# Reading a minibinder interface on gamma-glutamylcyclotransferase

Our target is a Thermococcus gamma-glutamylcyclotransferase sequence: MVMKIAVYSTLRKGKPLHGYLRDGKFLGEEWIEGYDLYVDVLPYAVKGKRRLKVEVYEVSRETFEEINHMEVNAGYKPVEVDTRFDRTILWKWGA

We start from this 91-residue minibinder: MKLGEEVELYRSKNLRIYMTPLSRSEMEVNGKKYLIYLVRIRVVERDSSGKIRVERFDIAVAVEDSSELVDKMRSLAKKHGVNLKKAFALH

The two are predicted to dock like this:
């Protein structure tokens, strides 16, 4: 009934869209391997060779589905990443 | 640019798009500082029968400098039109 997500842009603490995580529980920060970060309309992640600092949250299925709908509608893809908090979802650009 | 003031982004016969900047924060990406604006978008569309539809939504957008916000959003509004919302995500 809860999902774990990794966020790195406007969903982060203190960023404008953090409120979408309103009922979420902050688990911690972590560096994950294999992502490059770029900025166009917003900061976005692409599979690559760098490290990406993420905030990991535990969110309700309802919150996850709302976020996922917006991300997928914008062309982003949910992927599983390994964190010390088990299976965690991150949204990236590209295949 | 003043927070809370509505600005016209795009105007055509059957489509008008407006932006109201609500807040601003900072974010560093690869050693470079960006401003992240939360903006409220109002899309006013008239169909062929003359019926008016209004959609409102909030999105975030990154700029390097506050003076770039209006031009960047005008470009996005011109490019995407009624589909402007799809140009924005969260992560």
């Amino acid at each position: 009934m809860v999902m774990k997500i990794a966020v790195y842009s406007t969903l982060r603490k203190g960023k404008p869209l953090h409120g979408y995580l309103r009922d979420g529980k902050f688990l911690g920060e972590e560096w994950i391997e294999g992502y490059d970060l770029y900025v166009d309309v917003l900061p976005y992640a692409v599979k690559g060779k760098r490290r990406l600092k993420v905030e990991v949250y535990e969110v309700s299925r309802e919150t996850f589905e709302e976020i996922n709908h917006m991300e997928v509608n914008a062309g982003y893809k949910p992927v599983e990443v390994d964190t010390r908090f088990d299976r965690t979802i991150l949204w990236k650009w590209g295949a | 640019m003043k927070l809370g003031e509505e600005v016209e982004l795009y105007r055509s016969k059957n489509l008008r798009i407006y932006m109201t900047p609500l807040s601003r924060s900072e974010m560093e990406v690869n050693g470079k500082k960006y401003l992240i604006y939360l903006v409220r978008i109002r899309v006013v569309e008239r169909d062929s029968s003359g019926k008016i539809r209004v959609e409102r939504f909030d999105i975030a957008v990154a700029v390097e400098d506050s003076s770039e916000l209006v031009d960047k959003m005008r470009s996005l509004a011109k490019k995407h039109g009624v589909n402007l919302k799809k140009a924005f995500a969260l992560h």

The site is mostly loops: target residues Tyr8 to Leu17, and the stretch around Val41. The binder lays its sheet against them and extends its C-terminal tail toward target Met70, Glu71 and Tyr76. Every structure and binding effect here is computed, not measured. At each step we mutate the working design, our best so far, and compare the two.

## The tail and the sheet

We begin with Y34T and L90K, and predicted binding deteriorates sharply. The variant has no reliable placement on the target. Binder Tyr34 normally covers target Val39, and binder Leu90 sits among target Leu11, Leu17, Tyr20, Ile67 and Met70. Lysine plausibly suits that greasy pocket poorly, though threonine may contribute.

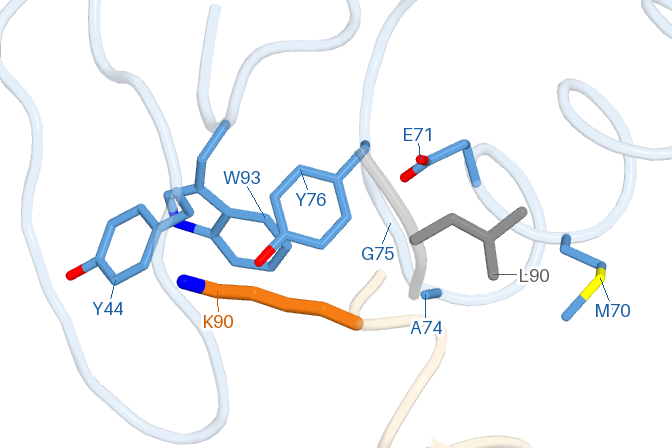
L90K overlaid on the earlier pose near target Met70, Glu71 and Tyr76, with the old side chain gray, the new one orange and target residues blue. Each close-up shows one of several predicted models, with close polar atoms joined by dashes; a bond that most other predictions lack is treated as absent in the text.

Next, I36V and F88I push predicted binding downward. Binder Val36 still rests on target Pro16, but Ile88 gives up phenylalanine's contact with target Val41 and only grazes Met70 and Ala74. That loss may outweigh a new contact between binder Met27 and target Thr10.

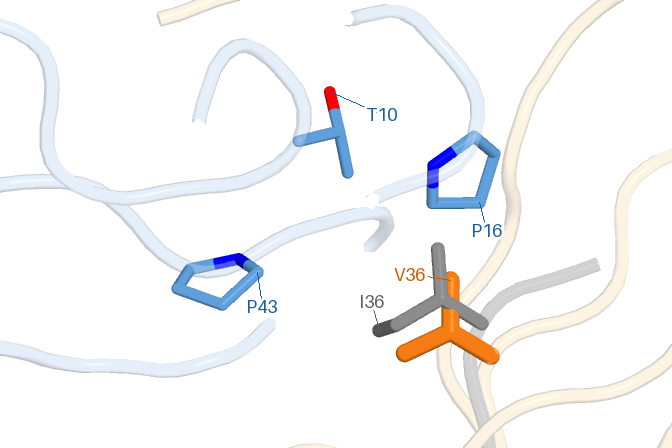
I36V beside target Thr10, Pro16 and Pro43.

With L38F and A62E installed, we expect a far inferior binder. No trustworthy complex emerges. In the working design, binder Leu38 leans on target Pro16, and binder Ala62 pairs backbone to backbone with target Val41. Either larger replacement could obstruct that close approach.

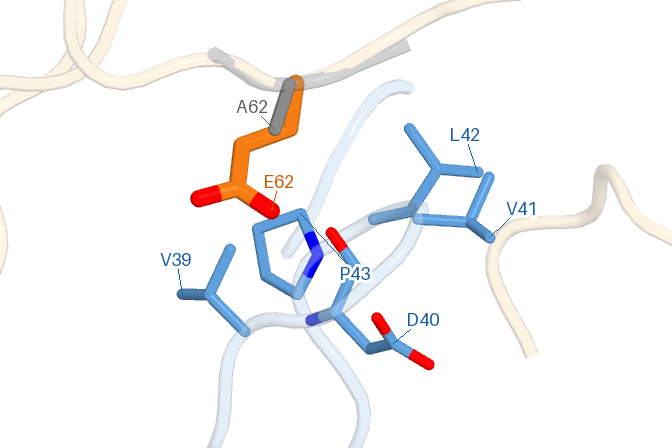
A62E overlaid on the earlier pose, beside target Asp40, Val41 and Leu42.

With S25T and L90A, the binder is predicted to hold the target more firmly. Binder Thr25, like serine, only brushes target Gly14 to Pro16. Binder Ala90 loses target Tyr20 and Ile67 but keeps Leu11, Leu17, Met70 and its backbone hydrogen bonds, adding one to Ser9. Binder Ala89 also gains target Glu71. Perhaps a smaller side chain lets the tail settle better. Both mutations enter the working design.

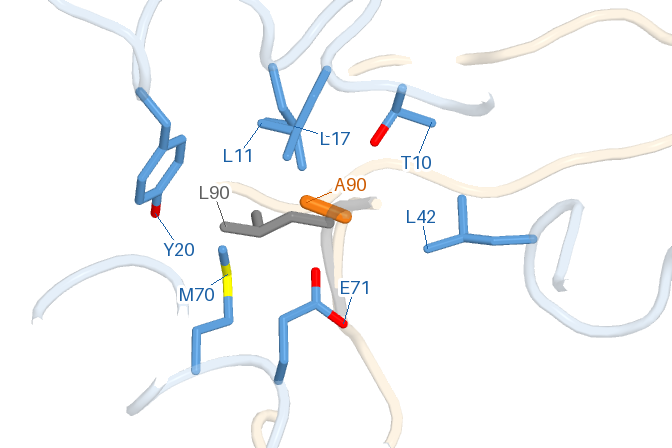
L90A among target Thr10, Leu11, Leu17, Tyr20 and Met70.

## Ala89 and the strand contacts

For V29L with A89E, modelled engagement of the target is greatly reduced. The resulting pose is too uncertain to read. Binder Val29 normally fits against target Leu37, Val39 and Pro43, and Ala89 against target Glu71 and Tyr76. Leucine may crowd the first patch, while glutamate could repel Glu71.

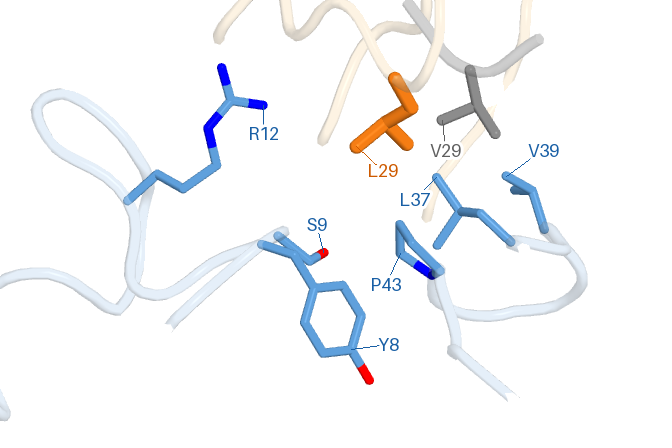
V29L near target Leu37, Val39 and Pro43.

Now take T25S and A89I: predicted binding deteriorates steeply. The restored binder Ser25 makes the same glancing contacts. Binder Ile89 trades target Glu71 for Ala74, and Ala90 loses its hydrogen bonds to target Ser9 and Thr10. This suggests that the branched side chain displaces the tail.

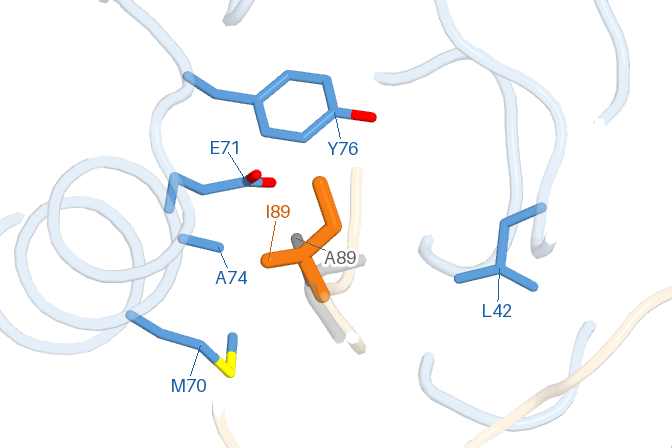
A89I beside target Glu71, Ala74 and Tyr76.

Y34F and A60E drive predicted binding far downward. We get no dependable pose. Binder Tyr34, over target Val39, loses only a hydroxyl. Binder Ala60 faces target Thr10, Pro16 and Leu17, where burying a carboxylate would probably be costly, although the pair cannot be separated.

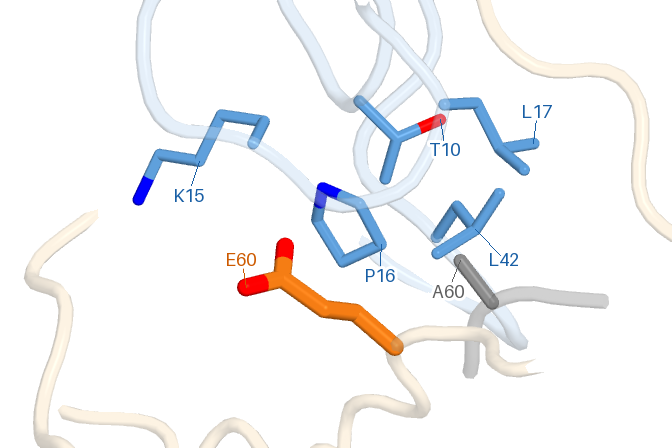
A60E near target Thr10, Pro16 and Leu17.

With F88M and A89M, we expect an inferior binder. Binder residue 88 moves from target Val41 to Met70. Binder Met89 keeps target Tyr76 and reaches Val41 and Leu42, but leaves Glu71. These flexible side chains find new partners, apparently without making up for the old fit.

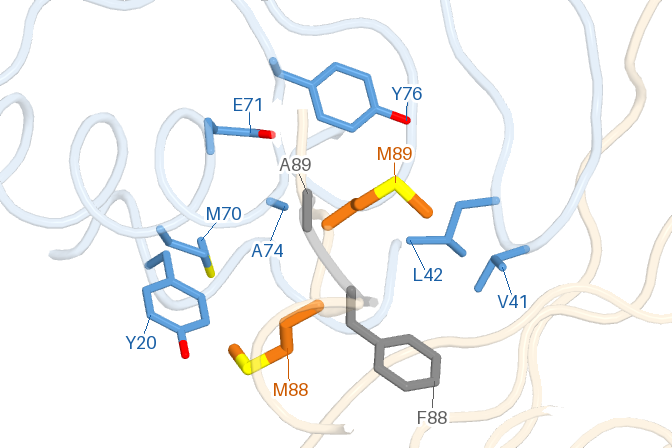
F88M and A89M among target Val41, Leu42, Met70 and Tyr76.

Carrying M27D and A89H, the binder holds the target much less firmly in the prediction. Binder Asp27 forms a salt bridge with target Arg12 but loses methionine's packing on Ser9 and Pro43. Binder His89 hydrogen-bonds to target Tyr76 and leaves Glu71. New polar bonds, which must compete with water, may not repay the lost packing.

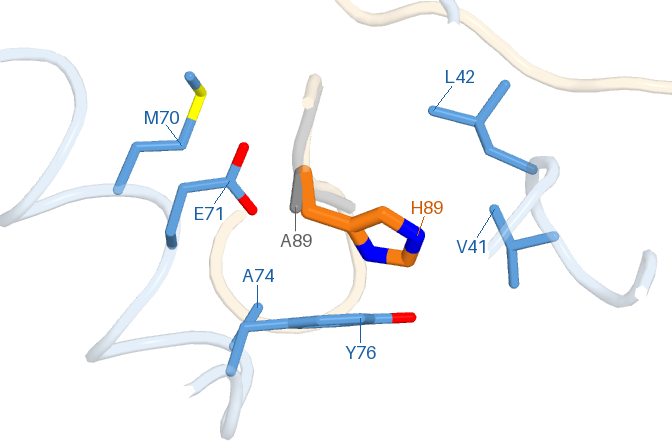
A89H near target Leu42, Ala74 and Tyr76.

## The helix and the neighbouring strands

The computed effect of K72V with L76D is a large drop in engagement. Binder Lys72 normally donates a hydrogen bond to the backbone of target Asp40, which valine's side chain cannot do. Binder Leu76 covers target Val41, whereas aspartate scarcely reaches it and brings negative charge toward Asp40. The helix seems to lose both footholds.

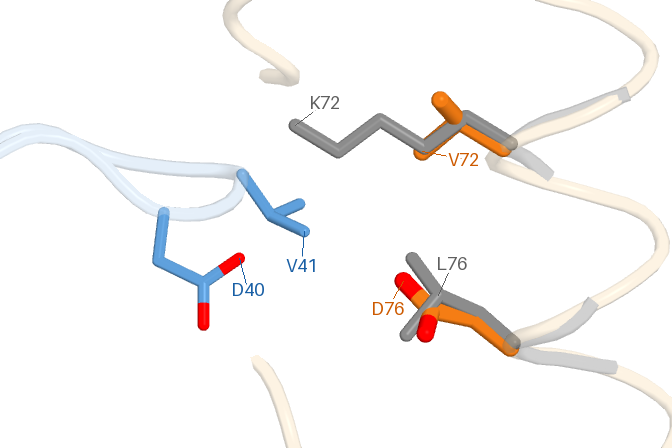
K72V and L76D opposite target Asp40 and Val41.

With E26R and A60V, predicted binding deteriorates badly. Binder residue 26 keeps its backbone hydrogen bond to target Lys15, while Val60 keeps alanine's partners and adds target Leu42. The contacts offer little explanation. Crowding at 60, or arginine's charge near Lys15, are possibilities.

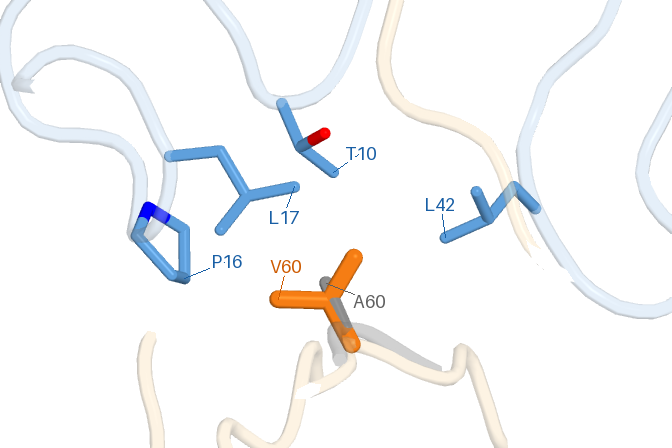
A60V among target Thr10, Pro16, Leu17 and Leu42.

V29W and Y34F send predicted binding a long way down. Binder Phe34 still covers target Val39. Binder Trp29 exchanges Val39 for target Ser9, and binder Met27 loses target Pro43. The large ring may disturb its neighbour, though the missing tyrosine hydroxyl could matter too.

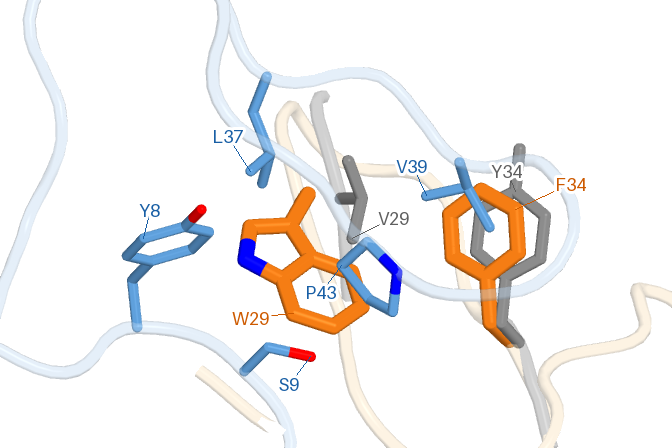
V29W and Y34F near target Ser9, Leu37, Val39 and Pro43.

Install L38G and I59T, and we expect a superior binder. Binder Gly38 largely gives up leucine's contact with target Pro16. Binder Thr59 skims target Leu17, where isoleucine had no steady contact. The backbone of binder Asp58 gains a hydrogen bond to target Tyr20, while Ala90 loses its bond to Ser9. Removing bulk may let the sheet reseat, but neither mutation can claim the credit alone. The working design takes both.

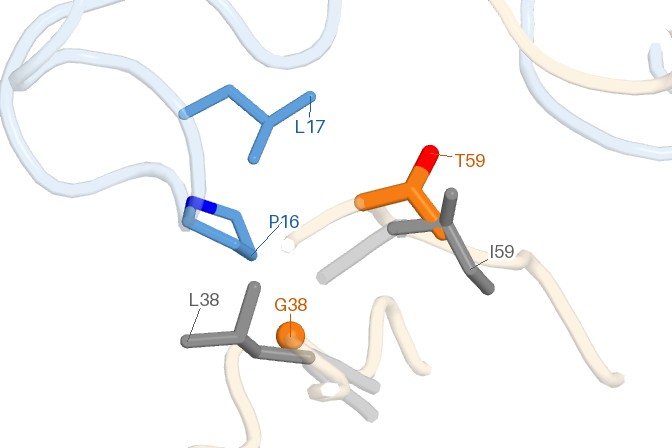
L38G and I59T beside target Pro16 and Leu17.

## Around target Val41

With D58M and L76Y, the modelled hold on the target is less firm. Binder Tyr76 keeps leucine's contact with target Val41 and adds a hydrogen bond to Asp40. Binder Met58, however, loses the bond to target Tyr20. Since that bond comes from the backbone, its loss suggests a shift in the strand.

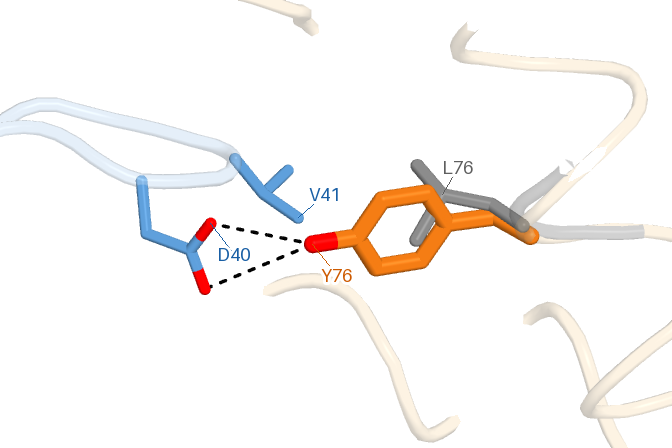
L76Y beside target Asp40 and Val41.

For Y34D with F88I, computed engagement is far lower. No credible placement is found. Binder Tyr34 and Phe88 normally cover target Val39 and Val41, so removing both rings probably strips away useful hydrophobic packing.

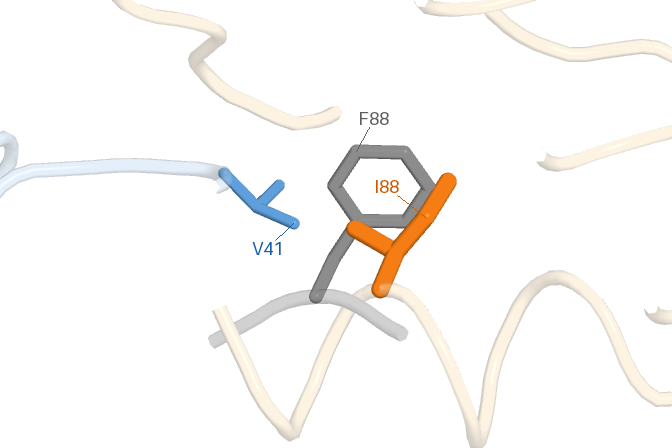
F88I overlaid on the earlier pose, beside target Val41.

With F88L and A89F, predicted binding deteriorates heavily. Binder Leu88 hardly reaches target Val41, and Phe89 abandons target Glu71 and Tyr76 for Ala74. Binder Ala90 loses its hydrogen bonds to target Thr10, and Asp58 its bond to Tyr20. As with isoleucine, bulk at 89 appears to unseat the tail.

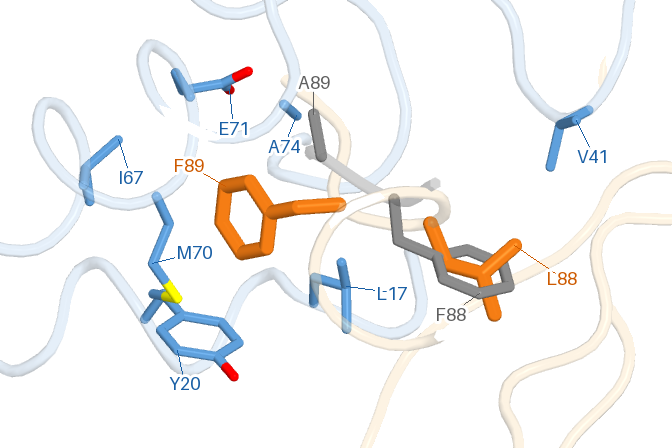
F88L and A89F near target Val41, Met70, Glu71 and Ala74.

## What this target wants

The best design carries S25T, L38G, I59T and L90A. It has a confidently modelled interface and is predicted to bind far better than the start: MKLGEEVELYRSKNLRIYMTPLSRTEMEVNGKKYLIYGVRIRVVERDSSGKIRVERFDTAVAVEDSSELVDKMRSLAKKHGVNLKKAFAAH

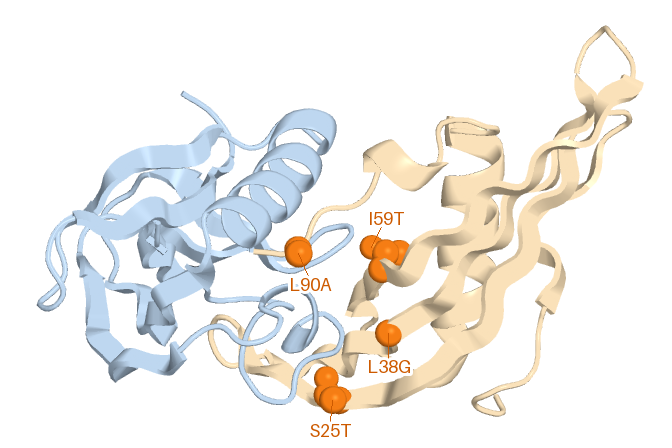
The whole final complex, with the target pale blue, the binder pale orange and the side chains that differ from the start as orange spheres.

Because mutations come in pairs, preferences at single positions are inferences. The predictions favor a compact tail, with alanine at binder positions 89 and 90 and the backbone of 90 bonded to target Thr10 and Glu71. Binder His91, never varied, bonds to target Tyr8, Ser9, Pro43 and Glu71.

On the binder's sheet, they favor small residues at 60 and 62, Gly38 together with Thr59, and an intact backbone bond from Asp58 to target Tyr20. Binder Met27, Val29, Tyr34 and Ile36 supply hydrophobic cover for target Pro16, Leu37, Val39 and Pro43. Binder Leu76 and Phe88 cover target Val41, while Lys72 reaches the backbone of target Asp40.

The predictions argue against extra bulk at binder positions 29, 60 and 89, against losing the ring at 88, and against charges in hydrophobic patches. On this surface, an added contact need not improve predicted binding, especially when the existing fit is disturbed to make it.